The starting design is a nanobody modelled against the thiamine biosynthesis protein ThiS from Bacillota. It rests on the target's strands and adjoining loops, using all three CDR loops and part of its framework.

Target sequence: MKVQVYPPPFAKLKDLDEDGMLILEAGATLYTVYRRLWIPLALQPLVICNVNYERVKMKTRLRDGDIISFILPLAGG

Starting nanobody: QLQLVESGGGLVQAGGSMRLSCAASRNIADLNIGWHRQAPGKQRELVAKIHRTRASYADSVKGRFTISRDNTKNTVYLQMNSLKVEDTAVYYCAAIDHRRYAVYWGQGTQVTVSS

Folding the sequences together gives this model.
């Protein structure tokens, strides 16, 4: 499956294509995206991660075409 | 900040058409904009999205709904055709501003489809 990813500024982007798409295995969760973006555990509290515009839990299973976006609460808006 | 205001909702008979508008308070050309809906007692769901020239749709509305935008008016539209009773919901627009790492929501507009 493919998901659209809008990564945080400290993510590694090598697994994203030029359109920001990420290829995932069936059964992938939001945790899978954090690992693929190489988001360090220490930096995870700095962001809120949304699936389809809404905040979800790390164990949330992803679907083809989902939009993954990262919100920085301290960035002002 | 980004303010989003939906309009165009109301009552329509099944088989009818309706166009919703989402007016933005600033330029939206680079934003990912989505239309969502929430029926009574249901979770809110994404029904259509547009980013730059790409649009996509939920299976339940594909072929019936069309998302478009007019960047000169900072407005996104949802054209809804062949409406069904199950399309009854509050419709919200939302925007992802990836450069500001933020998501913005409108207040919603009610669409009621009667048989």
């Amino acid at each position: 499956m493919k998901v659209q990813v809008y990564p945080p500024p400290f993510a590694k982007l090598k697994d994203l294509d030029e359109d920001g798409m990420l290829i995932l295995e069936a059964g992938a969760t939001l945790y899978t995206v954090y690992r693929r973006l190489w988001i360090p555990l220490a930096l995870q509290p700095l962001v809120i991660c949304n699936v389809n515009y809404e905040r979800v839990k790390m164990k949330t299973r992803l679907r083809d075409g989902d939009i993954i976006s990262f919100i920085l609460p301290l960035a002002g808006g | 900040q980004l303010q989003l205001v939906e309009s165009g909702g109301g009552l329509v008979q099944a088989g009818g058409s309706m166009r919703l508008s989402c007016a933005a308070s600033r330029n939206i050309a680079d934003l990912n904009i989505g239309w969502h809906r929430q029926a009574p007692g249901k979770q809110r769901e994404l029904v259509a999205k547009i980013h730059r020239t790409r649009a996509s749709y939920a299976d339940s509305v594909k072929g019936r709904f069309t998302i478009s935008r007019d960047n000169t008016k900072n407005t996104v539209y949802l054209q809804m055709n062949s409406l069904k009773v199950e399309d009854t919901a509050v419709y919200y627009c939302a925007a992802i501003d990836h450069r500001r790492y933020a998501v913005y929501w409108g207040q919603g507009t009610q669409v009621t489809v009667s048989s």

Residues are numbered sequentially along each chain, not by an antibody scheme. The target's Tyr53 lies at the centre of the site, where the binder's His36, Leu46, Ala94, Ile96, Val103 and Trp105 pack against it, and Asn32 and the Gly34 backbone form hydrogen bonds to it. The target's Tyr6 meets the binder's Asn32, Ile96 and His98. Elsewhere, the binder's Tyr101 lies against target Pro8, Pro9, Ile71 and Leu72, and its Arg44 forms a salt bridge with target Glu54.

All structures and binding changes here are computed rather than measured, reflecting how a structure prediction model rates each variant's interface. Each candidate is made from and compared with the template, the best design so far.

## Candidate 1

What happens with leucine in place of the binder's Ile33, isoleucine in place of His51 and valine in place of Ala95?

Prediction: This candidate is expected to bind worse, so the starting design remains the template. Ile33 in CDR1 and Ala95 in CDR3 only graze target Tyr53, as His51 in CDR2 does target Tyr6. The variant cannot be placed reliably, and these light contacts do not explain the loss.

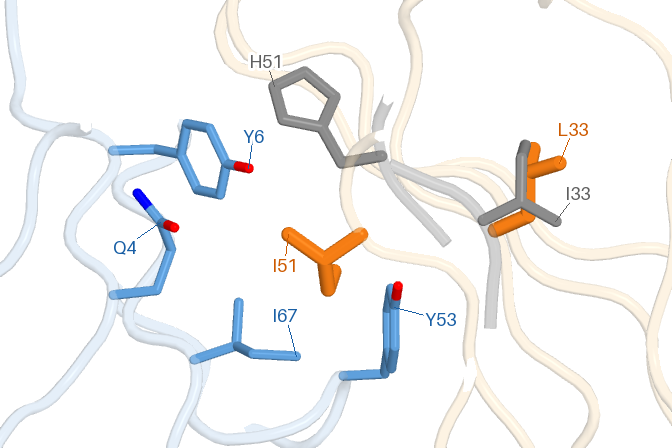
Isoleucine in place of His51 and leucine in place of Ile33 near target Tyr6 and Tyr53, with old side chains gray, new ones orange and target residues blue. Each close-up shows one of several predicted models, with close polar atoms joined by dashes; some don't hold up in repeat predictions, and the text doesn't count them.

## Candidate 2

How does the binder fare with glutamate in place of Asn32 and prolines in place of Lys49 and Ile96?

Prediction: It scores far below the template. Asn32 hydrogen-bonds to target Tyr6 and Tyr53, Lys49 to the target's Gly65 backbone, and Ile96 packs against both tyrosines and Ser69. No dependable pose emerges. Proline restricts the backbone and lacks lysine's reach, so several contacts may fail together.

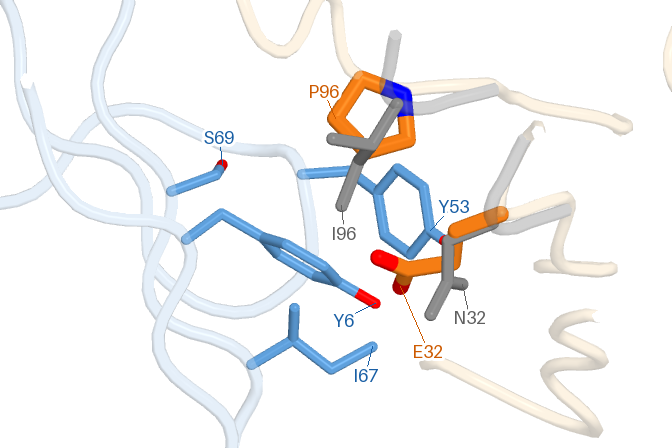
Glutamate in place of Asn32 and proline in place of Ile96, overlaid on the template's pose beside target Tyr6 and Tyr53.

## Candidate 3

What follows from serine in place of Ala95 and threonine in place of Val103?

Prediction: The pair is predicted to boost binding and is carried into a new template. Ser95, like alanine, just brushes target Tyr53. The more polar Thr103 exchanges valine's packing against target Tyr53 and Ile71 for light contact with these and Asn50. Meanwhile, the binder's His51 gains packing and a hydrogen bond with target Tyr6, so the benefit may be indirect.

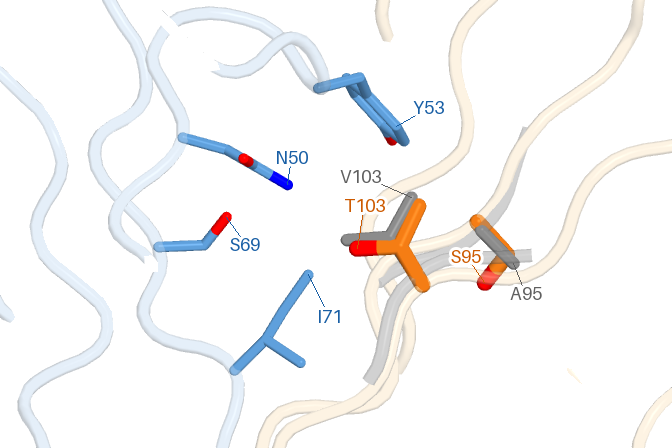
Threonine in place of Val103 and serine in place of Ala95, with target Asn50, Tyr53 and Ile71.

## Candidate 4

What do methionines in place of Ser95 and Thr103 do?

Prediction: They are expected to diminish binding. Met103 packs against target Tyr53, but Met95 finds no lasting partner. The binder also loses Gly34's backbone bond to Tyr53, Arg44's salt bridge and Ile96's contact with target Tyr6. The longer side chains may shift how it sits.

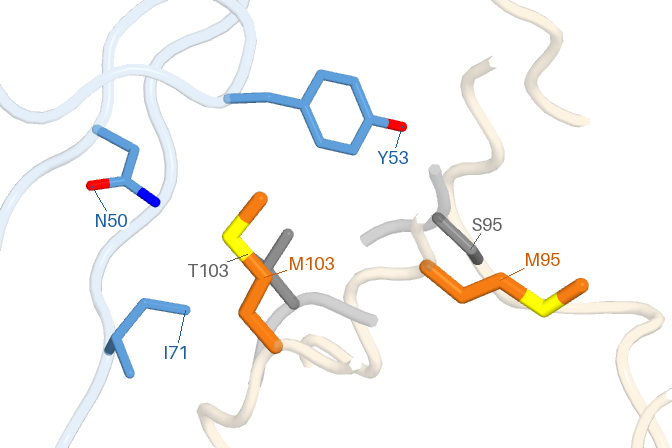
Methionines in place of Thr103 and Ser95, with target Asn50, Tyr53 and Ile71.

## Candidate 5

What about lysine in place of Arg54 and arginine in place of Ser95?

Prediction: Binding is predicted to weaken greatly, and the pose becomes uncertain. Arg54 in CDR2, paired with target Asp19 at the start, has no stable contact in this template. The likelier culprit is the large, charged Arg95, replacing a small residue beside target Tyr53.

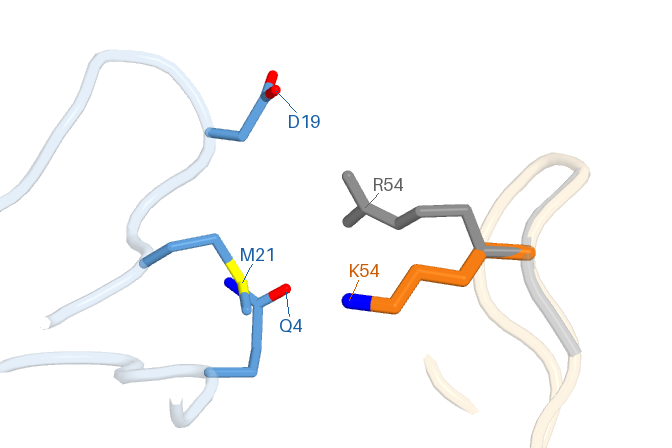
Lysine in place of Arg54, overlaid on the template's pose near target Gln4, Asp19 and Met21.

## Candidate 6

How does leucine in place of His51 work with alanine in place of Ser95 and valine in place of Thr103?

Prediction: The candidate scores about level with the template, which stays. Leu51 cannot make histidine's hydrogen bond to target Tyr6 and only skims it and Gln4. Val103 regains packing against target Tyr53 and Ile71, which might compensate.

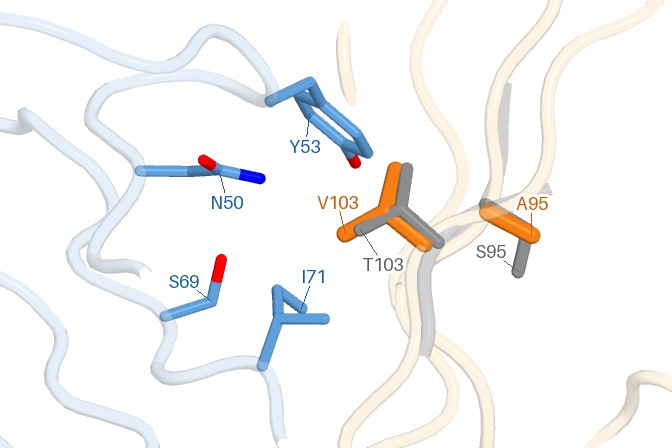
Valine in place of Thr103 and alanine in place of Ser95, with target Tyr53 and Ile71.

## Candidate 7

What comes of threonine in place of Ile96 and glutamine in place of Tyr101?

Prediction: The nanobody is predicted to bind far more weakly. These CDR3 residues cover target Tyr6 and Tyr53 and the patch around Pro8 and Pro9, respectively. More polar replacements probably suit those largely nonpolar surfaces poorly, though there is no trustworthy pose to confirm it.

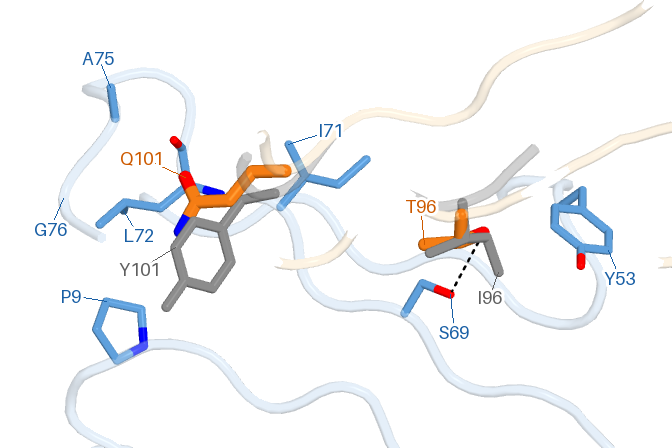
Glutamine in place of Tyr101 and threonine in place of Ile96, with target Pro9, Tyr53 and Leu72.

## Candidate 8

What is the effect of tryptophan in place of Asn32 and methionine in place of Ile96?

Prediction: Modelled binding diminishes sharply. Both original residues touch target Tyr6 and Tyr53. The new contacts are uncertain, but a bulky ring and a longer chain may crowd this shared space while sacrificing asparagine's hydrogen bonds.

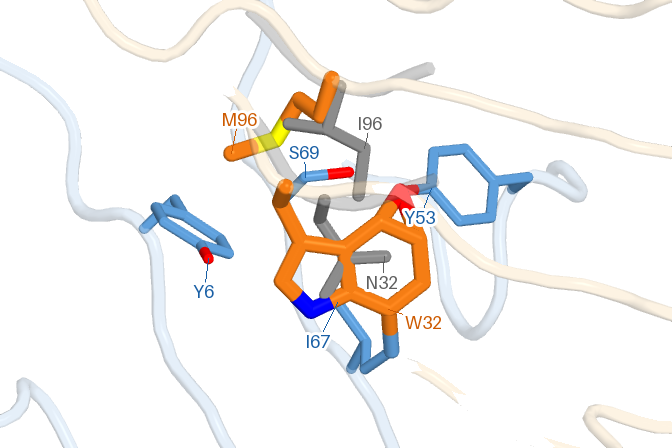
Methionine in place of Ile96 and tryptophan in place of Asn32, with target Tyr6 and Tyr53.

## Candidate 9

How do tyrosine in place of Ser95 and leucine in place of Tyr101 fare?

Prediction: Together they score far below the template, with no reliable placement. Leucine may cover target Pro8, Pro9, Ile71 and Leu72 less well than a flat ring does, and Tyr95 may be too large where serine only brushes target Tyr53.

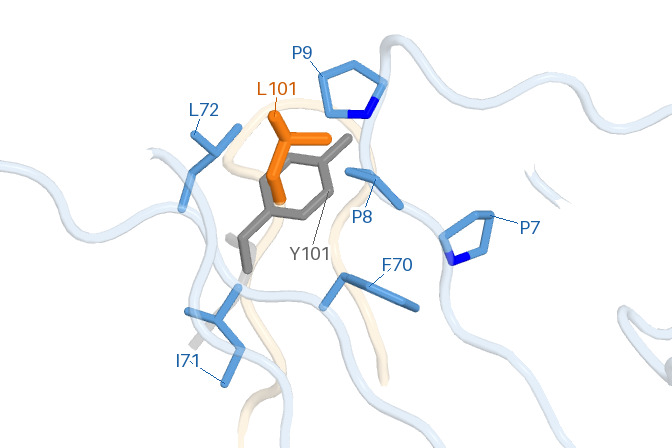
Leucine in place of Tyr101, with target Pro8, Pro9, Ile71 and Leu72.

## Candidate 10

What happens with tryptophan in place of Ile33 and alanine in place of His98?

Prediction: This pair is expected to weaken binding. Ala98 still packs against target Tyr6, but position 33 loses the backbone hydrogen bond it makes to target Tyr53 in this template. The binder's Trp105 also loses contact with target Glu54. Fitting in tryptophan may displace the CDR1 backbone.

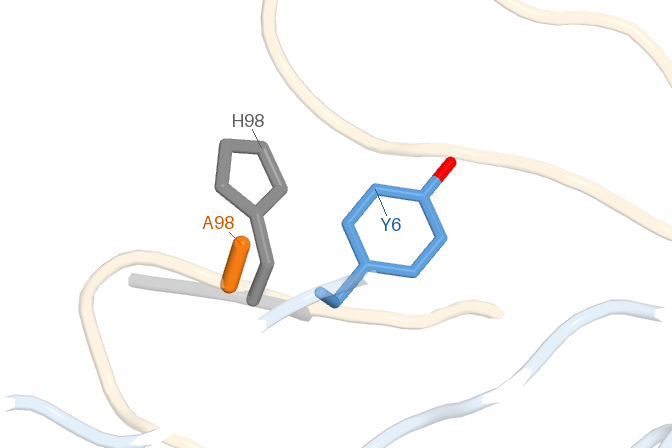
Alanine in place of His98, with target Tyr6.

## Candidate 11

What results from lysine in place of Arg54, valine in place of Ile96 and phenylalanine in place of Tyr101?

Prediction: The candidate is predicted to bind worse, and its pose is unresolved. Arg54 has no lasting contact to lose. Trimming a carbon beside target Tyr6 and Tyr53, or a hydroxyl from the ring at the target's prolines, could matter, but the effects cannot be separated.

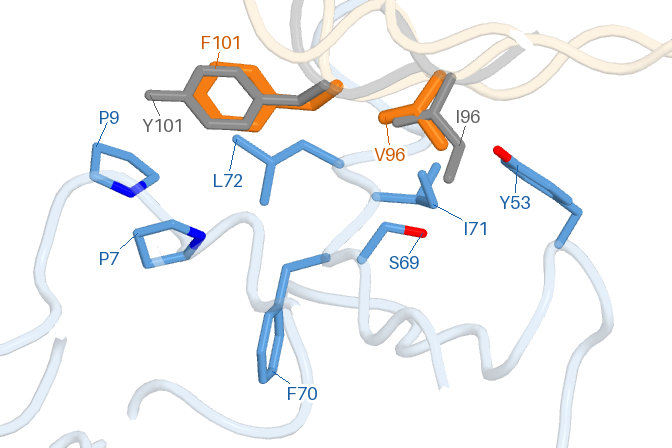
Phenylalanine in place of Tyr101 and valine in place of Ile96, with target Pro9, Tyr53 and Leu72.

## Candidate 12

What about alanine in place of Arg54, valine in place of Ile96 and glycine in place of Ala102?

Prediction: Much weaker binding is expected, with no clear pose. Arg54 lacks a steady partner and Ala102 merely grazes target Ile71. However, glycine may loosen CDR3 just as valine reduces its packing against the target's tyrosines.

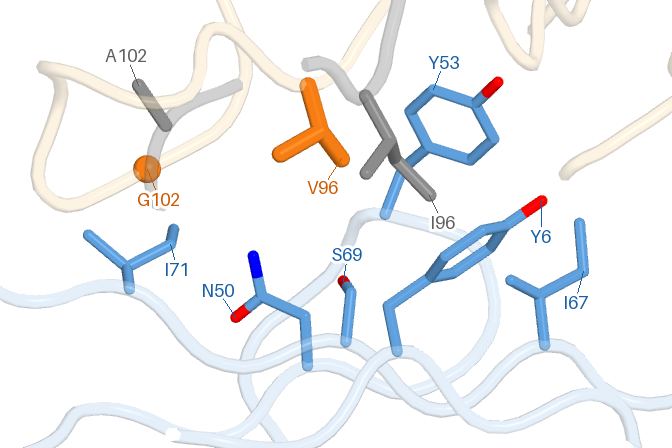
Valine in place of Ile96 and glycine in place of Ala102, overlaid on the template's pose near target Tyr6, Tyr53 and Ile71.

## Candidate 13

What do tryptophan in place of Ala94 and methionine in place of Ile96 bring?

Prediction: They greatly diminish computed binding. Ala94 already reaches target Tyr53 with a single methyl group, and Ile96 packs against the same residue. Tryptophan plausibly takes up space that Tyr53 needs, although the variant's contacts cannot be assigned.

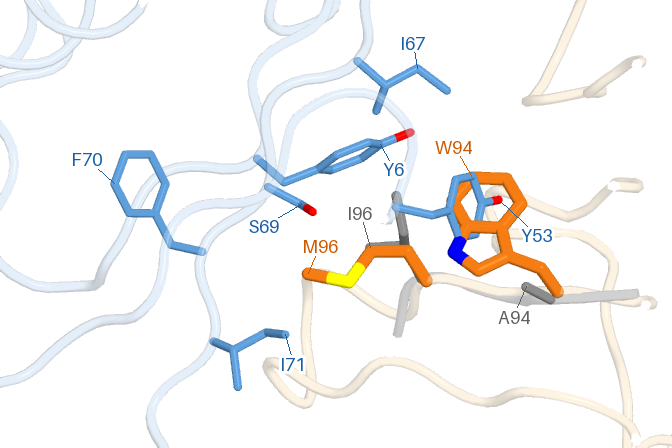
Methionine in place of Ile96 and tryptophan in place of Ala94, overlaid on the template's pose with target Tyr6, Tyr53 and Ser69.

## Candidate 14

How does the binder respond to leucine in place of His51 and alanine in place of Ser95?

Prediction: Modelled binding is essentially unchanged, and the template stays. Ala95 still brushes target Tyr53, while Leu51 gives up the hydrogen bond to target Tyr6. Unlike in Candidate 6, no Val103 is present to compensate, which suggests that this bond is dispensable.

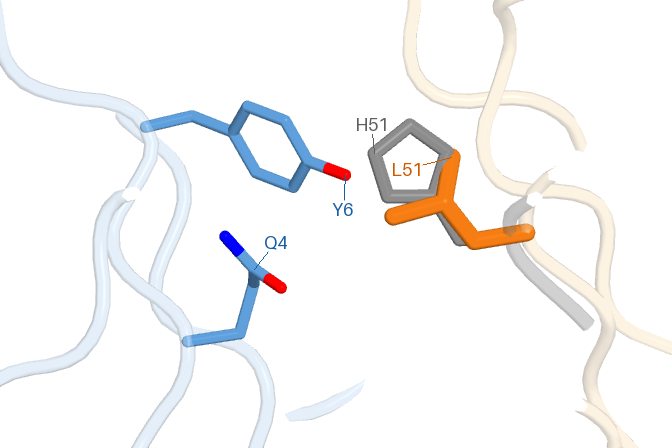
Leucine in place of His51, with target Gln4 and Tyr6.

## Candidate 15

What follows from histidine in place of Asn32, leucine in place of His51 and tyrosine in place of Arg99?

Prediction: This candidate is predicted to bind more tightly and becomes the template. His32 loses asparagine's hydrogen bond to target Tyr6 but still packs there, keeps its bonds to Tyr53, and adds packing against Tyr53 and Ile67. Leu51 again only skims the target, position 99 has no stable contact before or after, and Trp105 loses its packing against target Glu54. A ring that both packs and hydrogen-bonds makes His32 a plausible contributor, though it is not tested alone.

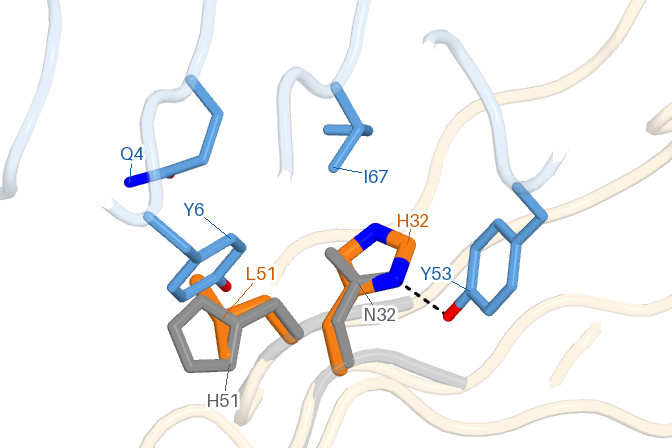
Histidine in place of Asn32 and leucine in place of His51, with target Tyr6, Tyr53 and Ile67.

## Candidate 16

What is the effect of methionine in place of Ile96 and glutamine in place of Thr103?

Prediction: The candidate scores below the new template. Met96 keeps isoleucine's partners and adds target Ile71, Gln103 adds hydrogen bonds to target Asn50 and the Tyr53 backbone, and Arg54 regains its salt bridge to target Asp19. Yet Gly34 loses its backbone bond to Tyr53, as in Candidate 4, which may signal a poorer central fit.

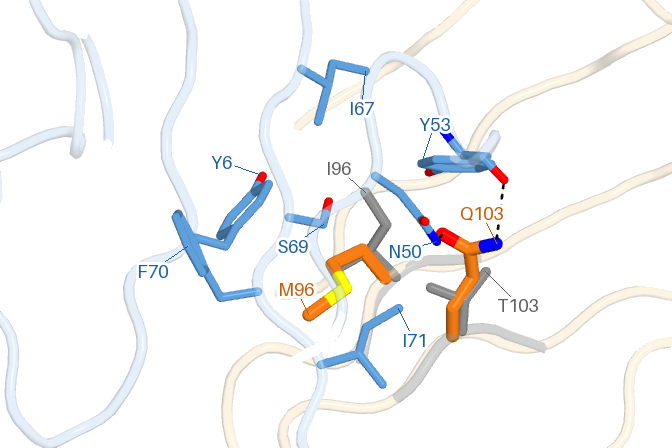
Methionine in place of Ile96 and glutamine in place of Thr103, with target Asn50, Tyr53 and Ile71.

## Candidate 17

How do phenylalanine in place of Ile96 and valine in place of Thr103 fare?

Prediction: The binder is expected to bind far worse, with no settled pose. Both original residues pack against target Tyr53. Since Val103 is tolerated in Candidate 6, suspicion falls on Phe96, whose rigid ring may not fit beside the target's tyrosines.

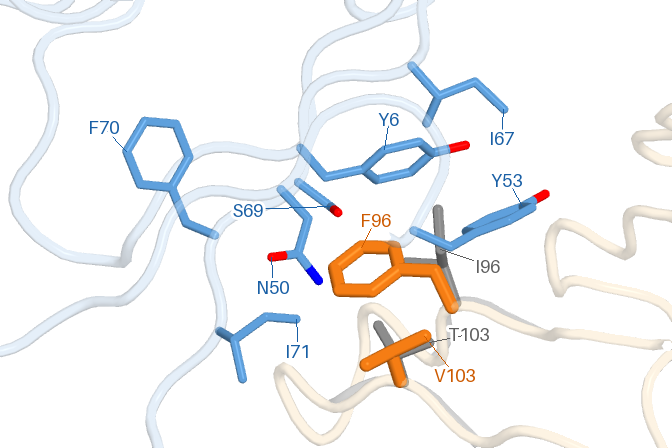
Phenylalanine in place of Ile96 and valine in place of Thr103, with target Tyr6, Tyr53 and Ile71.

## Candidate 18

What happens with valines in place of Ile33 and Ser95?

Prediction: They are predicted to strengthen binding, and both are kept. Ile33 only grazes target Tyr53 in this template, whereas Val33 makes a backbone hydrogen bond to it. Val95 touches Tyr53 as lightly as serine does. The pair may help position the binder's backbone, but Val95 also appears in the lower-scoring Candidate 1, so its neighbours probably matter.

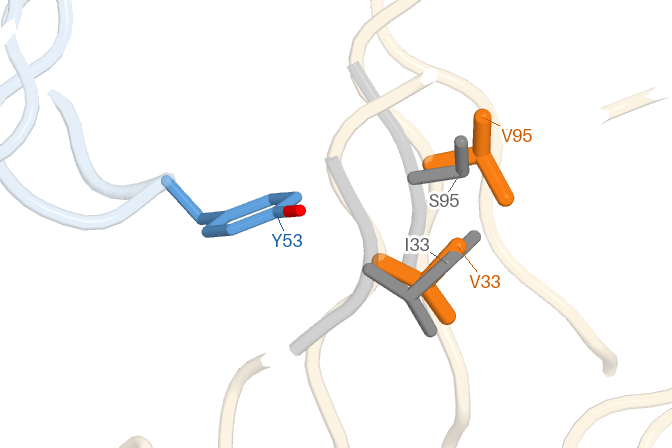
Valines in place of Ile33 and Ser95, with target Tyr53.

## What this target wants

Candidate 18 is the best design overall, with a confidently modelled interface and a score far above the start. It carries the mutations to His32, Val33, Leu51, Val95, Tyr99 and Thr103.

Final nanobody: QLQLVESGGGLVQAGGSMRLSCAASRNIADLHVGWHRQAPGKQRELVAKILRTRASYADSVKGRFTISRDNTKNTVYLQMNSLKVEDTAVYYCAVIDHYRYATYWGQGTQVTVSS

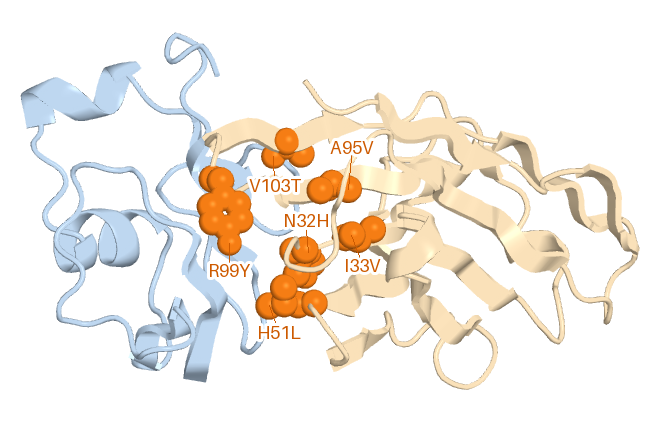
The whole final complex, with the target pale blue, the binder pale orange and side chains that differ from the start as orange spheres.

The predictions favor a close fit around target Tyr53. The binder's backbone at positions 32 to 34 supplies hydrogen bonds, while His36, Leu46, Ala94, Ile96, Thr103 and Trp105 supply packing. Histidine at 32 and the branched, nonpolar isoleucine at 96 link this site to target Tyr6. Further out, the favored design keeps Tyr101 against the target's prolines and backbone-bonded to Leu72, Arg44 paired with target Glu54, and Lys49 reaching target Gly65 and Ile67.

They also favor compact residues near the centre: alanine at 94, alanine, serine or valine at 95, and threonine or valine at 103. They disfavor tryptophan at 32, 33 or 94, long or bulky side chains at 95 and 103, and every tested replacement of Ile96 or Tyr101, although each of these comes with other mutations. Preserving the backbone hydrogen bonds to Tyr53 appears to count for more than adding contacts with longer side chains.